Student: What chemical problem does this site on Gin, an inhibitor of sigma-G from Bacillales, pose for a nanobody?

Tutor: It mixes acidic side chains with hydrophobic patches and exposed loop backbone, so a binder must cover nonpolar surface while satisfying nearby charges. Every structure and outcome we discuss is computed, not measured.

Student: Here are the sequences, numbered sequentially rather than by an antibody scheme.

Target: MVFCPFCEQGVVCKAKVKRLNKVIFICDECDTVWRTPEINDKVDCEPFDIYMEKYGIRGLWSELEDINRNW

Starting nanobody: QVQLVETGGGLVQAGGSLRLSCAASGNISIYLYIGWFRQAPGKQRELVAAIYKNGGTLYADSVKGRFTISRDNTKGSVYLQMNSLKPEDTAVYYCAADIRYSRDDYTRYWGRGTQVTVSS

A model of the two together, with the target as the first chain:
């Protein structure tokens, strides 16, 4: 289980963006997204809605599948 | 409902500094994050920096090391300190705040923007 280094309240989940078939890592409290499994406050990350909007998709959790807290 | 007011824009010489301020209505704890976006003529609006509810920050690669976002919880204001400004930083800078009501319901609110012009 990986705790979010930004909010310190959430767990970083591994998930797949259904429409993109892309794996992301997302905090279940603050919605911060990492594109790689190196989760720390020094690695590039961004808000979920910003990440998804680059692909024309709203940042909604219903766009995710295979959400796994123990990755 | 949500109001965001930007101040601090202006004209500055390359290498100079500016500090932008964003006053957000209501209790700042309602925002998932407050951030700064910018839009140069003919370009898409892009994220510059954001500060999360818990104080965590992130930056666009183009501004890392030059720009610093901060928050004053007592005033409910968010600041963007812009140092070592370059002509390519010229843009309208917008304050934005994200309220996430649920995992499937969020709204982003925008300020009116403030012009930053960096002359060489």
């Amino acid at each position: 289980m990986v705790f979010c280094p930004f909010c310190e309240q959430g767990v970083v989940c591994k998930a797949k963006v259904k429409r993109l078939n892309k794996v992301i890592f997302i905090c279940d409290e603050c919605d911060t997204v990492w594109r790689t499994p190196e989760i720390n406050d020094k690695v590039d990350c961004e808000p979920f809605d910003i990440y998804m909007e680059k692909y024309g998709i709203r940042g909604l959790w219903s766009e995710l599948e295979d959400i796994n807290r123990n990755w | 409902q949500v109001q965001l007011v930007e101040t601090g824009g202006g004209l500055v010489q390359a290498g100079g500094s500016l500090r932008l301020s964003c006053a957000a209505s209501g209790n700042i704890s309602i925002y998932l994050y407050i951030g700064w976006f910018r839009q140069a003529p003919g370009k898409q609006r892009e994220l510059v920096a954001a500060i999360y509810k818990n104080g965590g920050t992130l930056y666009a690669d183009s501004v890392k090391g030059r720009f610093t976002i901060s928050r004053d919880n007592t005033k409910g204001s968010v600041y963007l300190q812009m140092n070592s400004l370059k002509p390519e930083d010229t843009a309208v800078y917008y304050c934005a705040a994200d309220i996430r009501y649920s995992r499937d319901d969020y709204t982003r609110y925008w300020g009116r923007g403030t012009q930053v012009t960096v002359s060489s």

What does the binder edit Y33Q do?

Tutor: Y33, in CDR1, lies against target P47 and hydrogen-bonds to D49. Predicted binding is reduced, and no reliable pose emerges. Glutamine can hydrogen-bond too, so the ring's shape probably matters. Y33 stays.

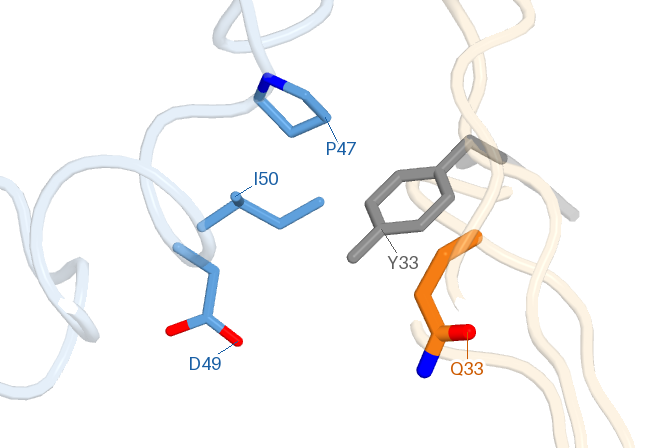
Binder edit Y33Q near target P47, D49 and I50, with the old side chain gray, the new one orange and target residues blue. In every panel, a dashed line is a polar contact in that particular model; a bond that most other predictions lack is treated as absent in the text.

Student: What about R100H with R103I?

Tutor: In CDR3, R100 forms a salt bridge with target D31 and bonds to the G59 backbone, while R103 rests on W61, their backbones hydrogen-bonded. The modelled interface deteriorates and placement becomes uncertain. Losing positive charge beside an acidic surface may hurt, but neither edit can be singled out.

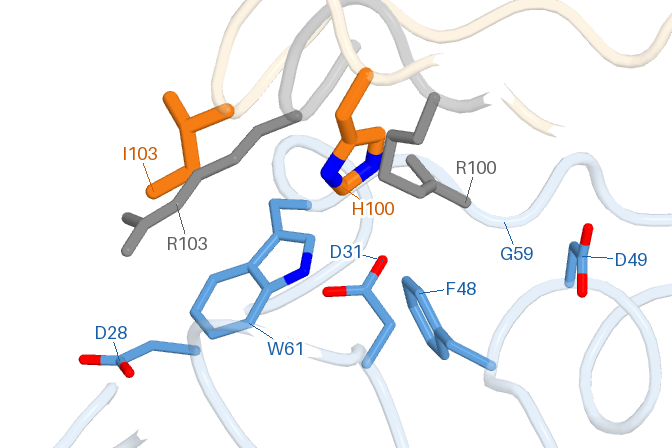
Binder edits R100H and R103I near target D28, D31, G59 and W61.

Student: And R103Y alone?

Tutor: This again replaces the arginine on target W61. Predicted binding is reduced, with no dependable pose. Tyrosine may be too bulky here, so the start remains the running best.

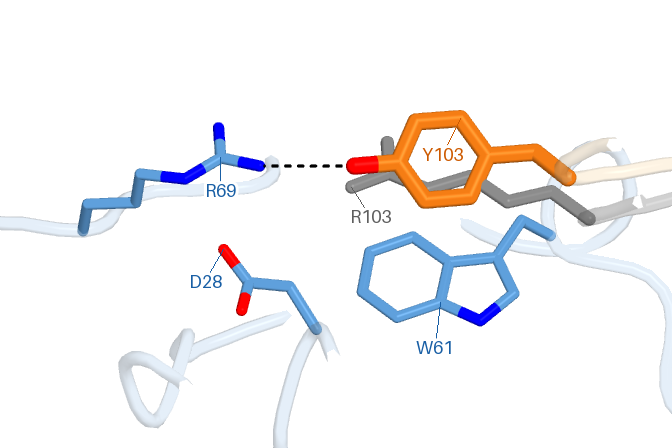
Binder edit R103Y near target D28, W61 and R69.

Student: Suppose we combine L32K and R103K?

Tutor: L32, in CDR1, touches target C30, and R103 still meets W61. The modelled interface improves, making this the running best. K32 bonds to the target's E29 backbone, and K103 adds a bond to the D28 backbone while holding W61, although binder N54 loses C7. Either lysine may help by offering this acidic loop a donor.

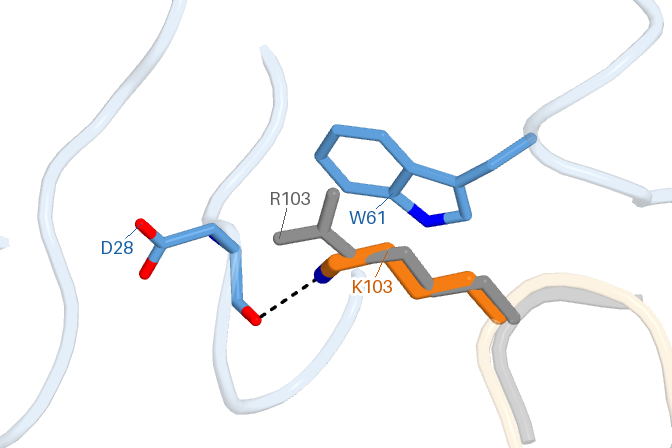
Binder edit R103K with target D28 and W61.

Student: How does D98H fare?

Tutor: D98, in CDR3, sits close to another negative charge, target D49. Predicted binding is improved, and the edit is kept. H98 contacts D49 and hydrogen-bonds to it, apparently turning repulsion into attraction.

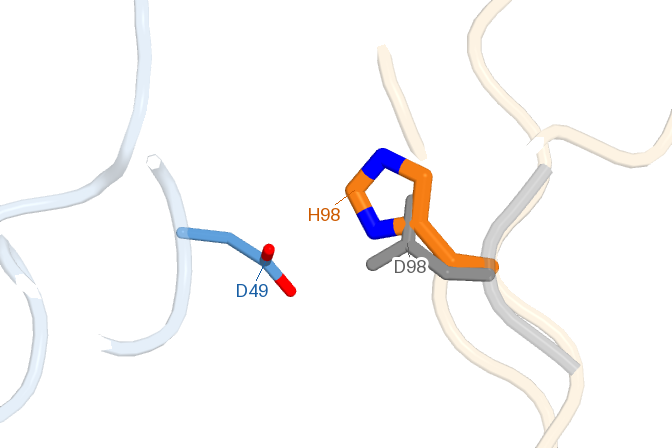
Binder edit D98H with target D49.

Student: What happens with Y33G and L58G?

Tutor: Y33 covers target P47 and D49, while L58, in CDR2, contacts F6, C45, E46 and P47. The modelled interface deteriorates sharply, leaving no trustworthy pose. Two glycines probably strip away too much packing, and we drop both.

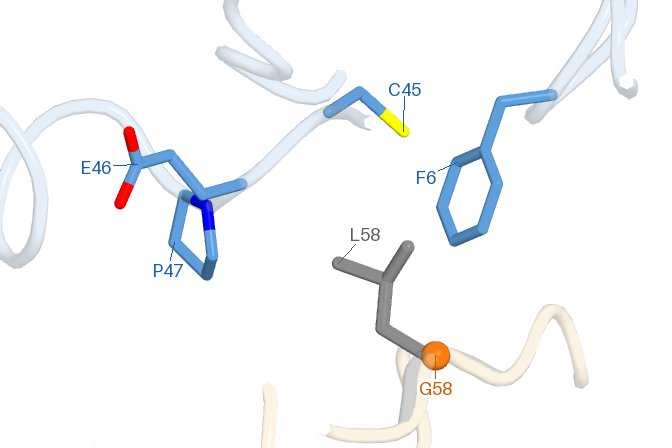
Binder edit L58G, overlaid on the earlier design's pose, with target F6, C45, E46 and P47.

Student: And Y52F with D104S?

Tutor: Y52, in CDR2, leans on target F6 and C30. D104, in CDR3, bonds to the W61 and S62 backbones and the S62 side chain. Predicted binding is greatly reduced, so the pair is discarded. F52 retains only F6, and S104 merely grazes L60. The lost hydrogen bonds are a plausible cause, though the edits come together.

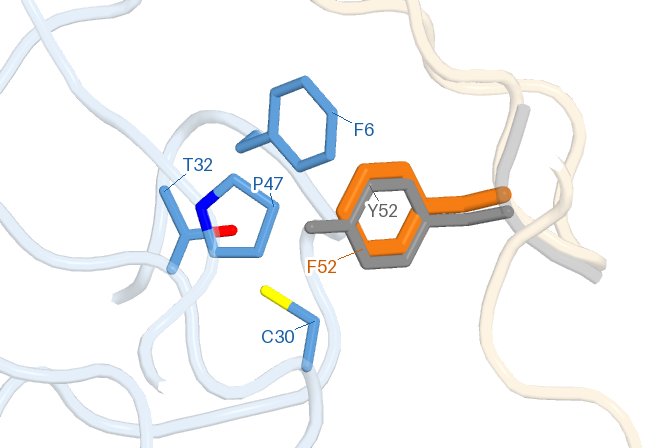
Binder edit Y52F near target F6, C30, T32 and P47.

Student: What about Y52W and D104F at those positions?

Tutor: The same ring contacts and hydrogen bonds are at stake. The modelled interface deteriorates, and neither edit stays. W52 meets target F6 and P47, and F104 lies on W61 and S62 without hydrogen-bonding. Packing seemingly cannot replace those bonds, though the tryptophan may contribute.

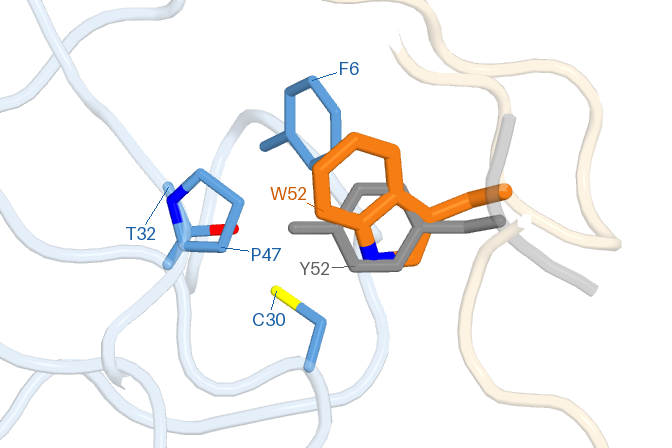
Binder edit Y52W near target F6, C30, T32 and P47.

Student: Take L58K with D104L.

Tutor: L58 spans target F6 and C45 through P47, while D104 holds W61 and S62. Predicted binding is much reduced, and the running best stands. K58 bonds to the C45 backbone and pairs with D44, but gives up E46 and P47, and binder K64 loses its own D44 bridge. L104 only touches S62. Each substitution may cost more than it supplies.

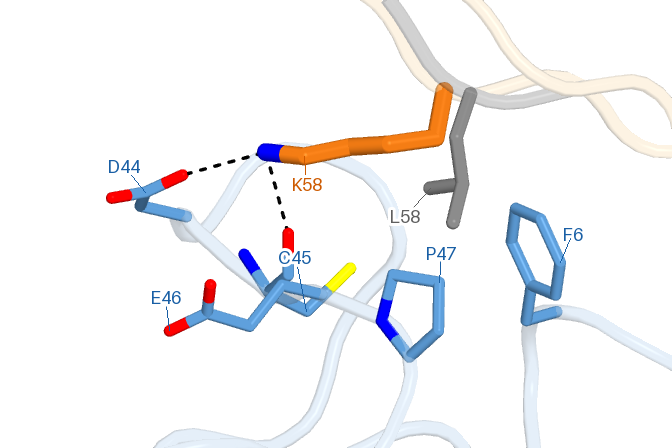
Binder edit L58K near target F6, D44, C45, E46 and P47.

Student: How about I99E with D104N?

Tutor: I99, in CDR3, has no lasting target contact, and D104 makes the bonds just described. Here the modelled interface improves, and both edits carry forward. N104 preserves those bonds, E99 finds no steady partner, and binder K32 trades the target's E29 backbone for a D31 salt bridge. The contacts don't establish which edit helps.

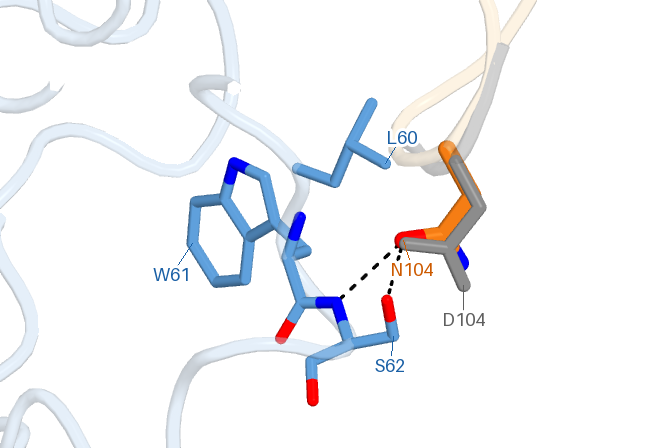
Binder edit D104N near target L60, W61 and S62.

Student: Does D105E matter?

Tutor: D105, in CDR3, only brushes target L60. Predicted binding is essentially unchanged. Glutamate does the same, suggesting a peripheral position, and we keep D105.

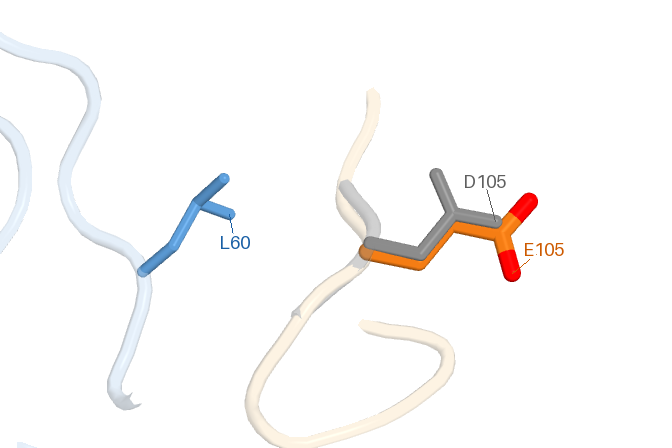
Binder edit D105E beside target L60.

Student: What do L58M and R100K do?

Tutor: L58 now contacts target F6, E46 and P47, while R100 bridges to D31 and bonds to the E29 backbone. Predicted binding is improved, giving a new running best. M58 adds T32 and C45, and K100 retains just the salt bridge. Flexible methionine may fill the patch better, though its effect is not isolated.

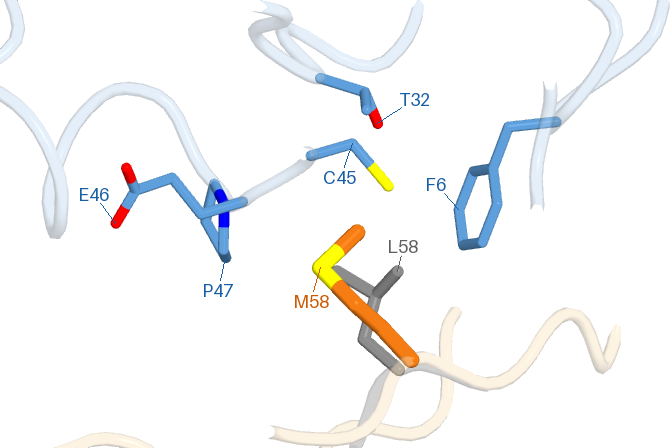
Binder edit L58M with target F6, T32, C45, E46 and P47.

Student: And K103H?

Tutor: K103 bonds to the target's D28 and W61 backbones and rests on W61. The modelled interface holds about level, so lysine stays. Histidine reproduces these contacts, suggesting that a full positive charge is unnecessary and that a ring smaller than tyrosine's fits.

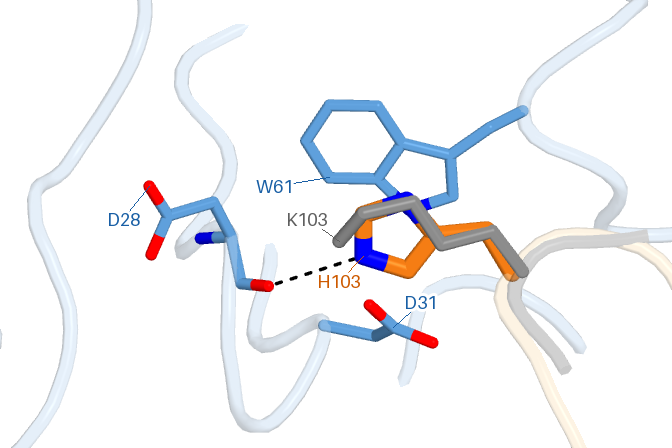
Binder edit K103H near target D28, D31 and W61.

Student: What does N54W do?

Tutor: N54, in CDR2, scarcely reaches target F6 and C7. The modelled interface improves, and this candidate becomes the running best. W54 settles against both, its broad ring probably covering nonpolar surface that asparagine leaves exposed.

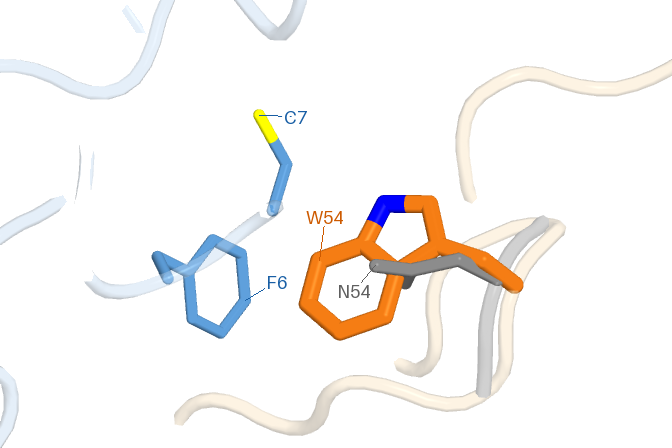
Binder edit N54W with target F6 and C7.

Student: What about Y52F by itself?

Tutor: Y52 now contacts only target F6. Predicted binding is about the same, and tyrosine is retained. F52 keeps that contact, though binder K64 loses its bridge to target D44. The hydroxyl seems dispensable, which points toward D104S in the earlier pair, although the surrounding design has changed.

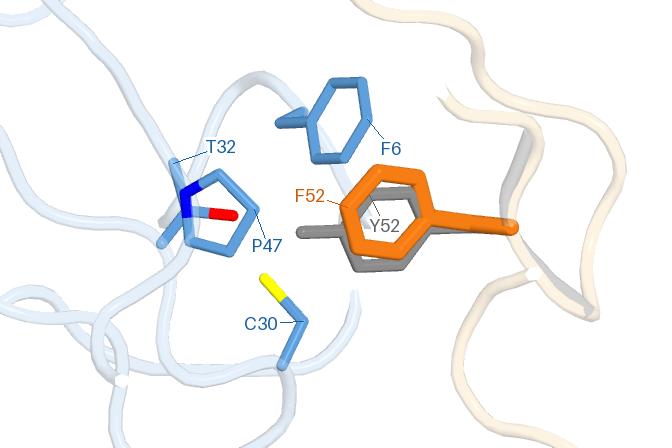
Binder edit Y52F near target F6, C30, T32 and P47.

Student: And Y106F?

Tutor: Y106, in CDR3, lies against target D49, R58, G59 and L60, with hydrogen bonds to R58 and the G59 backbone. The modelled interface shows no clear change, so Y106 stays. F106 loses the G59 bond, and the K64 bridge again disappears, but the packing survives. The ring probably does most of the work.

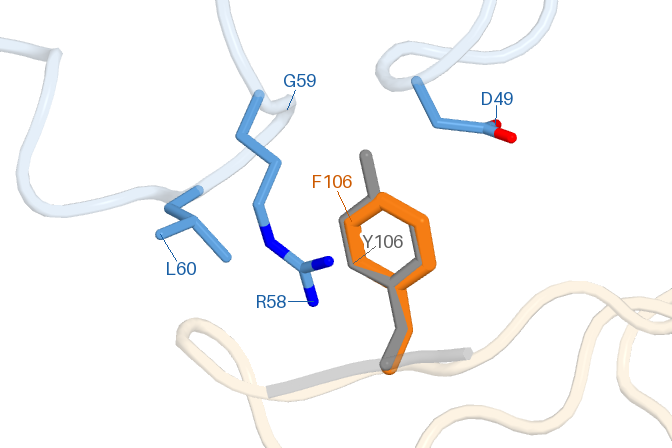
Binder edit Y106F with target D49, R58, G59 and L60.

Student: Which design is best overall?

Tutor: The one carrying L32K, N54W, L58M, D98H, I99E, R100K, R103K and D104N. Its predicted binding is greatly improved over the start, and its interface is confidently modelled.

Final nanobody: QVQLVETGGGLVQAGGSLRLSCAASGNISIYKYIGWFRQAPGKQRELVAAIYKWGGTMYADSVKGRFTISRDNTKGSVYLQMNSLKPEDTAVYYCAAHEKYSKNDYTRYWGRGTQVTVSS

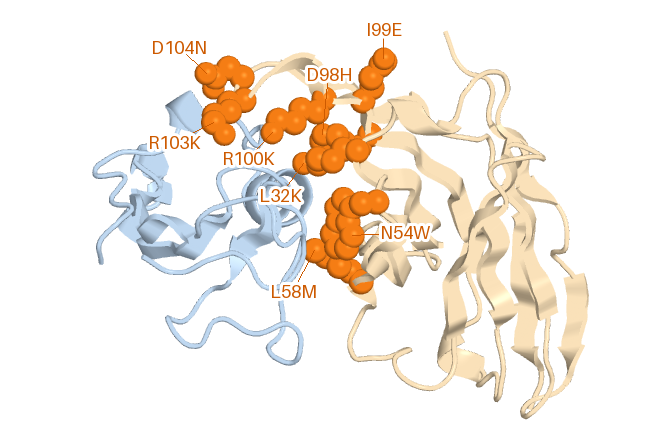
The whole final complex, with the target pale blue, the binder pale orange and side chains that differ from the start as orange spheres.

Student: So what does this target want?

Tutor: The predictions favor aromatic rings at binder positions 33, 52, 54 and 106, with methionine at 58, covering the target around F6, P47 and L60. They favor binder K32 and K100 facing target D31, and binder H98 and R108 facing D49. Position 103 suits lysine or histidine, and 104 suits asparagine or aspartate bonding to target W61 and S62.

They disfavor an acid at binder position 98, glutamine at 33 and tyrosine at 103. With less certainty, since those edits come in pairs, they also argue against glycine at 33 or 58, lysine at 58, and side chains at 104 that give up its hydrogen bonds.